Researcher: The target is a DUF1811 domain-containing protein: MNMPKRYSEMTTHELREEIGMLKERAVKAEQLGIVNEFDVLMRKIAMAHAYMTDMSKFQIGETYELVEEPGVFFTITYFNGVFAWGHKQSDSEEMGIPISLLKKK

The starting design is an 86-residue minibinder: SLNKEEMREQIERIFKELEGADPETLIMAVVEAYAKLKQNGETDVTKEELIELVISAFNSKPDLKLTEPEEKNAIATLKFFLKKVQ

This is the structural model for those sequences.
Amino acid sequence: MNMPKRYSEMTTHELREEIGMLKERAVKAEQLGIVNEFDVLMRKIAMAHAYMTDMSKFQIGETYELVEEPGVFFTITYFNGVFAWGHKQSDSEEMGIPISLLKKK
Amino acid sequence: SLNKEEMREQIERIFKELEGADPETLIMAVVEAYAKLKQNGETDVTKEELIELVISAFNSKPDLKLTEPEEKNAIATLKFFLKKVQ
């Protein structure tokens, strides 16, 4: 059994190949109605993209739009790995979100 | 239907099969297994219970024990992957 390679150790090329395979699996899961597998695969894709995202494009204290919730904004307080930690505009509870799911306004 | 004790045994089996993998890789494997069980109606374990079991499994072994920042990141990773699992 091959040990799975860490996303943090993959090159951009390897991450793109992983994303391609995950997308193929996601299409099959969706066609078969296997909703939970589809959702997990889409989340793996977002994580893989986070490891390819240039973190220097994001700044602490700045506000970004959530890719998955258009019109909802998130203010970064710090980073931990590929997660940006902070708060949604209307929410006092801190949460972590992969930086691949943030975009400029 | 898999209960919490049986789920813990599955988590430990996965951790043993992937011995040496980083916490994120272990979490992805556990979530994938749980998602399949939940999809098939094969477990009563909730998402909140799964998170508790995974963190407990990490902390039960000295070589797997997470620092406080690592545990916070593991919980965030679990919540992220489990968000839409039904």
């Amino acid at each position: 059994m091959n040990m799975p390679k860490r996303y943090s150790e993959m090159t951009t090329h390897e991450l793109r190949e992983e994303i391609g395979m995950l997308k193929e699996r996601a299409v099959k899961a969706e066609q078969l109605g296997i909703v939970n597998e589809f959702d997990v695969l889409m989340r793996k894709i977002a994580m893989a993209h986070a490891y390819m995202t240039d973190m220097s494009k994001f700044q602490i204290g700045e506000t970004y739009e959530l890719v998955e919730e258009p019109g909802v904004f998130f203010t970064i307080t710090y980073f931990n790995g590929v997660f940006a930690w902070g708060h949604k505009q209307s929410d006092s509870e801190e949460m972590g979100i992969p930086i691949s799911l943030l975009k400029k306004k | 239907s898999l209960n919490k004790e049986e789920m813990r045994e599955q988590i430990e089996r996965i951790f043993k099969e992937l011995e040496g993998a980083d916490p994120e890789t272990l979490i992805m494997a556990v979530v994938e297994a749980y998602a399949k069980l939940k999809q098939n109606g094969e477990t009563d374990v909730t998402k909140e219970e799964l998170i508790e079991l995974v963190i407990s499994a990490f902390n039960s072994k000295p070589d797997l024990k997470l620092t406080e920042p690592e545990e916070k990141n593991a919980i965030a990773t679990l919540k992220f992957f489990l968000k839409k699992v039904q």

Where do they meet?

Modeller: Mainly along binder helices 2 and 4. On helix 2, M28 and V31 lie against target Y7, K44 and V40, while E32 pairs with target R25 and K44. Helix 4 crosses target strand residues Y78, N80, F83 and W85, and sets its F80 among target R43, A46, M47, P98 and L101. Every structure and effect on binding described here comes from computation, not experiment.

Researcher: What do D22Q, E32Q and K84E do together?

Modeller: The predicted effect is strongly negative. Binder Q32 trades the salt bridges to target R25 and K44 for a hydrogen bond to K44, and E84 brings negative charge beside target D39. Binder Q22 stays against target R6, adding a hydrogen bond. Poorer charge matching is a plausible cause, but the substitutions' shares cannot be separated.

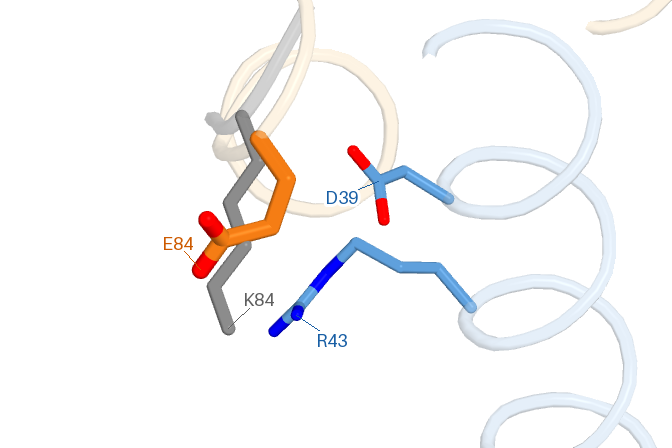
Binder K84E near target D39 and R43, with the old side chain gray, the new one orange and target residues blue. Only one of the repeated predictions is pictured each time, with dashes for its possible hydrogen bonds; the text counts only contacts that most of the models share.

Researcher: What about Q39L, in helix 2?

Modeller: It is predicted to be deleterious. Leucine still rests against target I34 and N36, but cannot make glutamine's hydrogen bonds to the backbone of target V35 and N36. That exposed backbone probably needs a polar partner.

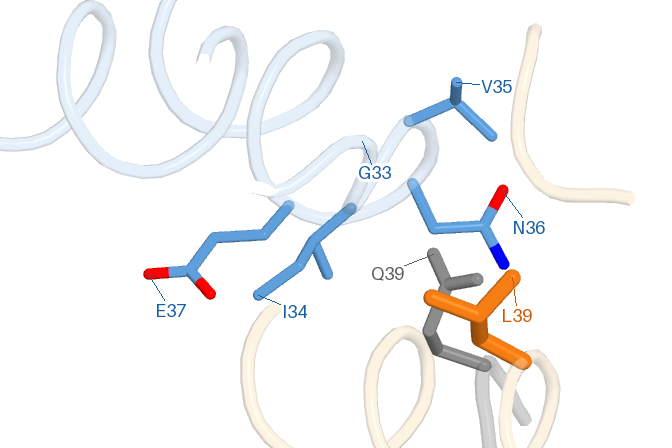
Binder Q39L with target I34, V35 and N36.

Researcher: And Q10E, in helix 1?

Modeller: The predicted effect is positive, so this mutant becomes the parent sequence. Neither side chain has a lasting contact with the target. Elsewhere, binder N73 gains a hydrogen bond to target W85, but the contacts do not explain how position 10 helps.

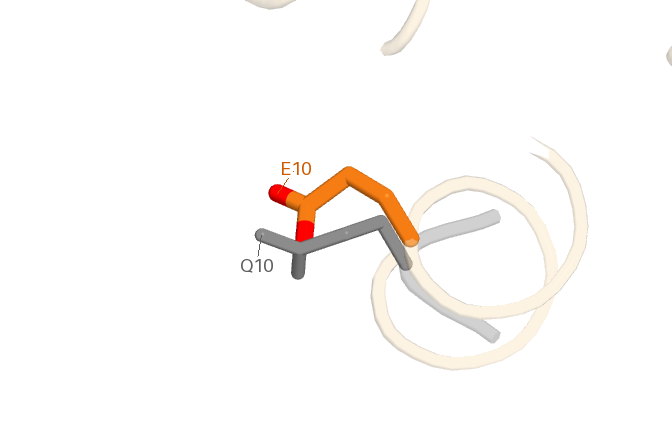
Binder Q10E, with no target residue near enough to show.

Researcher: How does K84N compare with that parent sequence?

Modeller: It is predicted to be neutral and is not kept. In the binder's terminal loop, asparagine still touches target D39 and removes a positive charge near target R43. Binder N73, however, loses hydrogen bonds to target W85 and the N80 backbone. Lysine itself seems dispensable here.

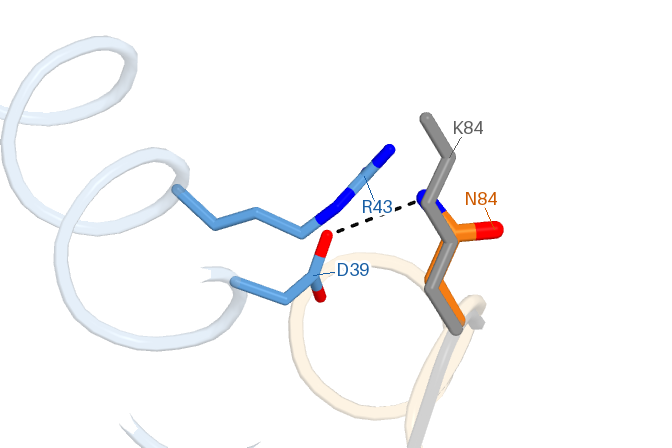
Binder K84N beside target D39 and R43.

Researcher: What happens with K72R, T77I and F80E, all in helix 4?

Modeller: They are expected to reduce affinity greatly. Binder R72 retains the links to target Y78 and E94, and I77 makes fuller contact with target F83. Binder E80 forms a salt bridge to target R43, but sits near target E68 and gives up the ring's contacts with target A46, M47, P98 and L101. Emptying that hydrophobic pocket is the likeliest cause, though this mutant does not isolate it.

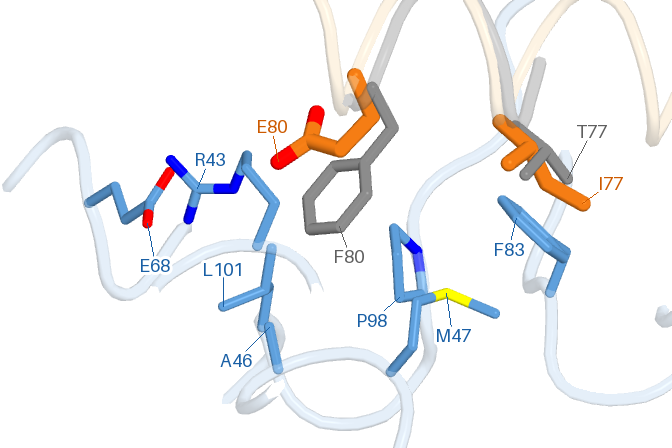
Binder F80E and T77I with target R43, A46, M47, E68, F83, P98 and L101.

Researcher: What about F81W, on the same helix?

Modeller: Little change in affinity is expected, and the parent sequence stays. Tryptophan lies against target R43, K44 and M47 just as phenylalanine does. The larger ring finds no new partner, and contacts elsewhere are both gained and lost.

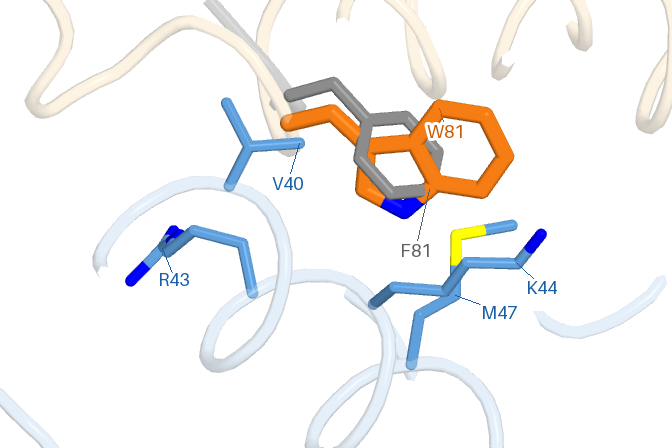
Binder F81W with target V40, R43, K44 and M47.

Researcher: And A76I?

Modeller: This substitution is predicted to be neutral, so it is left out. From helix 4, isoleucine keeps alanine's contacts with target F83 and W85 and also reaches G96. Binder N73 loses hydrogen bonds to target N80 and W85, which may offset the extra packing.

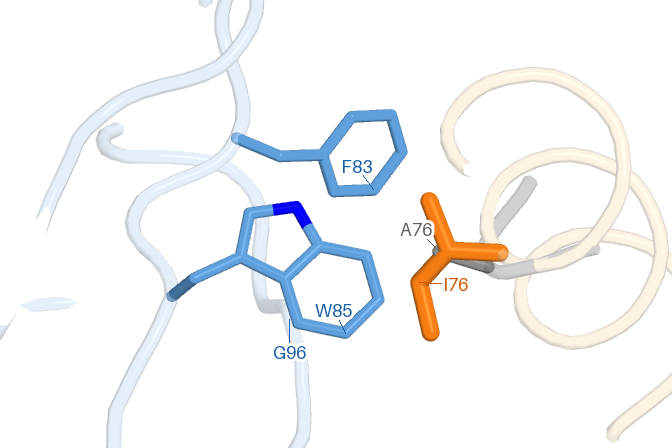
Binder A76I beside target F83, W85 and G96.

Researcher: What does D22Y do in the loop before helix 2?

Modeller: Its predicted effect is strongly negative. Tyrosine still touches target R6 but cannot form aspartate's salt bridge. Binder E24 pairs with that arginine instead and leaves target Y51. The cost may come from this wider rearrangement as well as the missing charge.

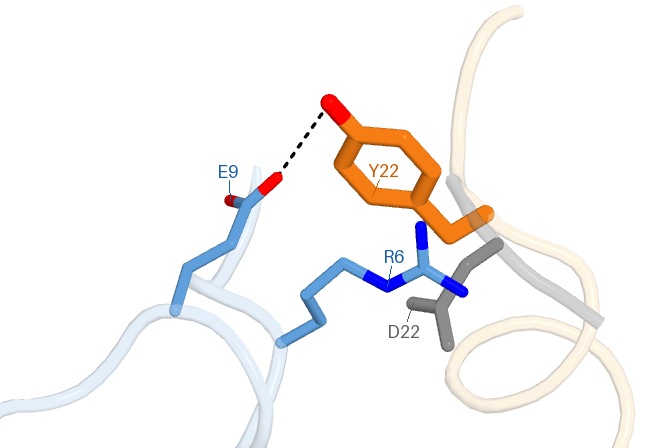
Binder D22Y near target R6 and E9.

Researcher: How does N73Y fare?

Modeller: It is predicted to be highly deleterious. The asparagine, in helix 4, hydrogen-bonds to target N80 and W85. Tyrosine instead bonds to target Y51 and lies against N80, G81 and F83. The target strands apparently suit a compact polar side chain better than a broad ring.

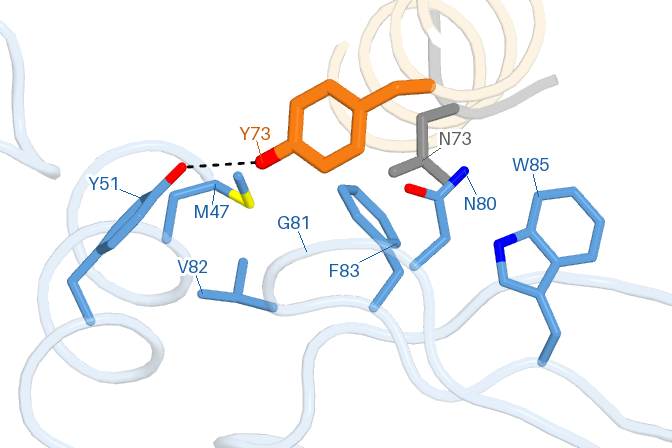
Binder N73Y with target Y51, N80, G81, F83 and W85.

Researcher: What about E24L, F58L and F81L together?

Modeller: They are expected to enhance affinity, and all three join Q10E in the parent sequence. In helix 2, L24 gives up the hydrogen bond to target Y51 but rests against both Y7 and Y51, whose rings plausibly suit a nonpolar neighbor. Binder L81 keeps target R43 and K44 and loses M47, while L58, in helix 3, has no stable target contact. No single substitution can take the credit. Binder D22 also loses its salt bridge to target R6, so that bridge appears not to be essential.

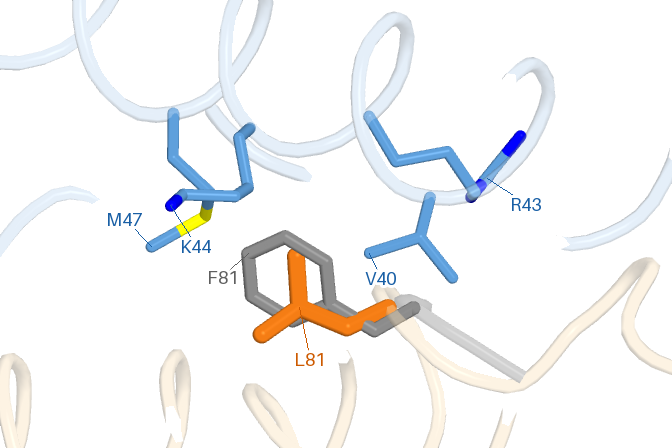
Binder F81L with target V40, R43, K44 and M47.

Researcher: And L24F on that background?

Modeller: The predicted effect is large and negative. Phenylalanine contacts target M47 and F83 rather than the two tyrosines, and the binder shifts. Binder E32 loses its salt bridge to target R25 and approaches target E37, while binder M28 leaves target Y7. The ring may be too bulky for leucine's place.

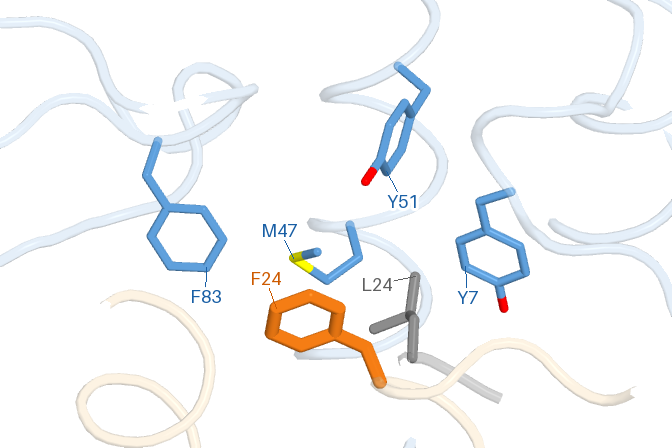
Binder L24F among target Y7, M47, Y51 and F83.

Researcher: What does L18Y do?

Modeller: It is predicted to be neutral and is not carried forward. Neither residue at this helix 1 position consistently touches the target, which fits the lack of change.

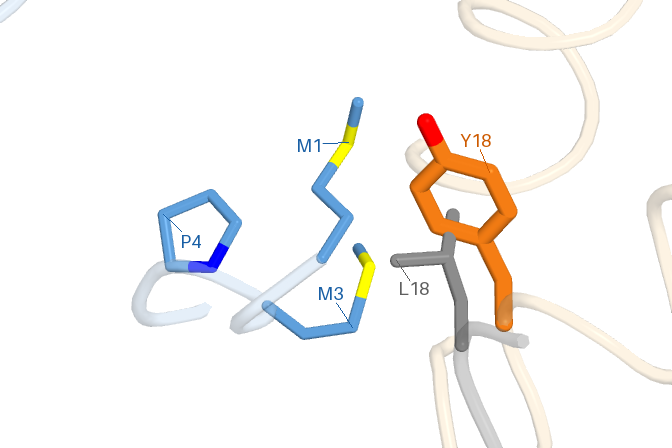
Binder L18Y near target M1, M3 and P4.

Researcher: What about F80I alone?

Modeller: It is expected to reduce affinity sharply. Binder F80 fills the pocket formed by target R43, A46, M47, F83, P98 and L101, and its backbone hydrogen-bonds to R43. The mutant cannot be placed reliably on the target, so its contacts are unknown. Hydrophobicity alone seems insufficient, and the ring's reach and flat shape probably matter.

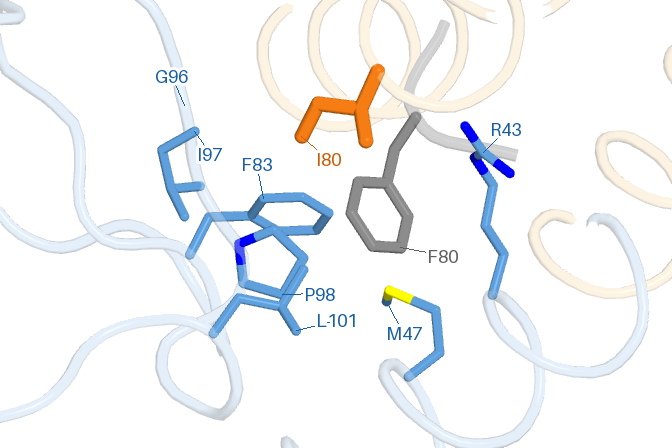
Binder F80I with target R43, M47, F83, P98 and L101.

Researcher: And F80T with L81W and Q86H?

Modeller: That combination is predicted to be severely deleterious. In the parent sequence, F80 occupies the pocket, L81 lies against target R43 and K44, and the Q86 backbone bonds to target N36. No dependable arrangement emerges for the mutant. Losing the ring at 80 could be enough, judging from F80I, but the other substitutions may contribute.

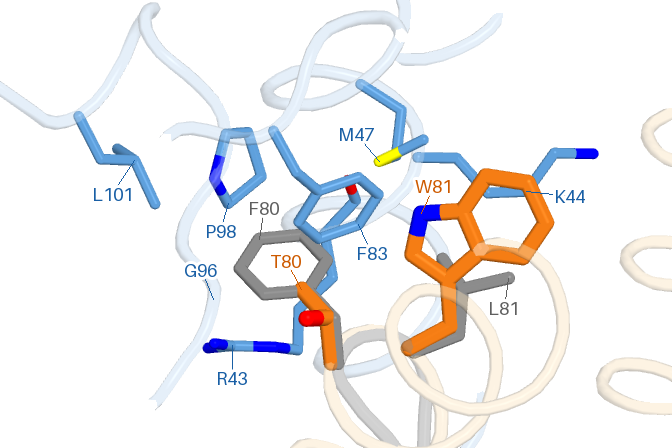
Binder F80T and L81W, overlaid on the parent's pose, with target R43, K44, M47, F83, P98 and L101.

Researcher: How about E32F, K72Y and Q86S?

Modeller: A strongly negative effect is predicted, and where this mutant sits is uncertain. Aromatic residues cannot reproduce the salt bridges from binder E32 to target R25 and K44, or from binder K72 to target E94. Binder Q86 bonds through its backbone, so its replacement may matter less, though the effects are not separated.

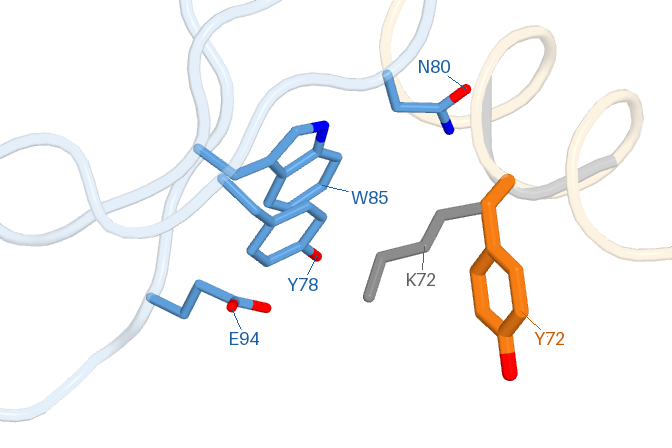
Binder K72Y, overlaid on the parent's pose, with target Y78, N80, W85 and E94.

Researcher: What do M28G, V31S and F80Y do?

Modeller: Together they are expected to reduce affinity greatly. Binder G28 loses methionine's contacts with target Y7 and K44, and S31 loses valine's contact with target V40. Binder Y80 keeps only target R43 from the pocket, and the binder moves, taking L24 off the target tyrosines. Both the stripped helix 2 surface and a hydroxyl at a nonpolar pocket could contribute.

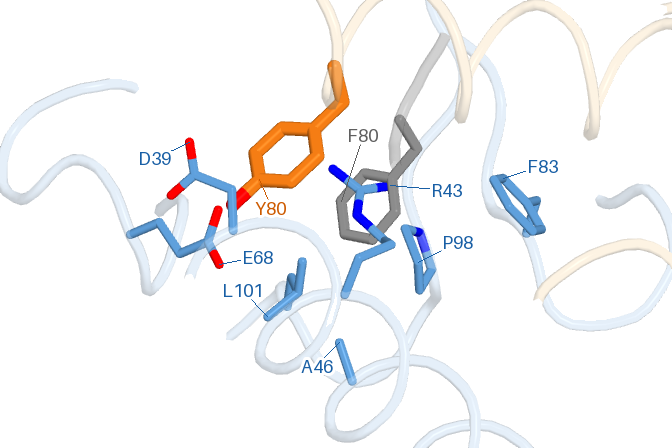
Binder F80Y with target R43, A46, F83, P98 and L101.

Researcher: And L18F, T25R and L81Y?

Modeller: The predicted effect is negative. Binder T25, in helix 2, rests on target P4, whereas arginine only grazes P4 and K5. Binder Y81 adds target M47 to its contacts, F18 has no steady partner, and L24 loses target Y51. Looser packing at the start of helix 2 may be responsible, but no substitution is isolated.

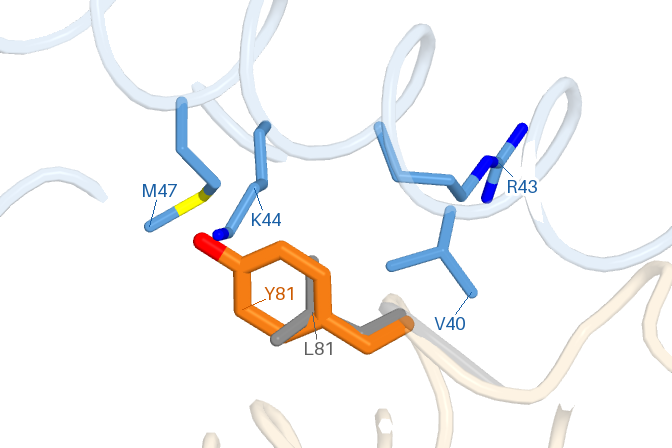
Binder L81Y with target V40, R43, K44 and M47.

Researcher: Which design ranks highest overall?

Modeller: The one carrying Q10E, E24L, F58L and F81L, which together are predicted to be strongly beneficial relative to the start: SLNKEEMREEIERIFKELEGADPLTLIMAVVEAYAKLKQNGETDVTKEELIELVISALNSKPDLKLTEPEEKNAIATLKFLLKKVQ

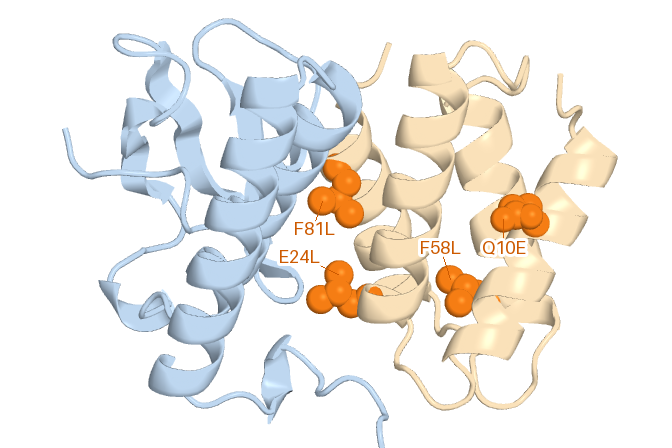
The whole final complex, with the target pale blue, the binder pale orange and side chains that differ from the start as orange spheres.

Researcher: What does this target want from a binder?

Modeller: The predictions favor phenylalanine at binder position 80, in the pocket around target M47, P98 and L101. Every mutant replacing it fares far worse, although only isoleucine is seen alone. On helix 2, they favor leucine over phenylalanine at 24, against target Y7 and Y51, and glutamine at 39 to bond with the target backbone. The compact polar binder residues D22 and N73 are both much preferred to tyrosine.

Combined substitutions suggest, less directly, keeping an acid at binder position 32 for target R25 and K44, a base at 72 for target E94, and close packing from binder T25, M28 and V31. Binder positions 18, 76, 81 and 84 each accept a substitution with little predicted change. The things to avoid are emptying the pocket, crowding position 24, and exchanging well-placed hydrogen bonds or charge pairs for bulk at 22, 39 and 73.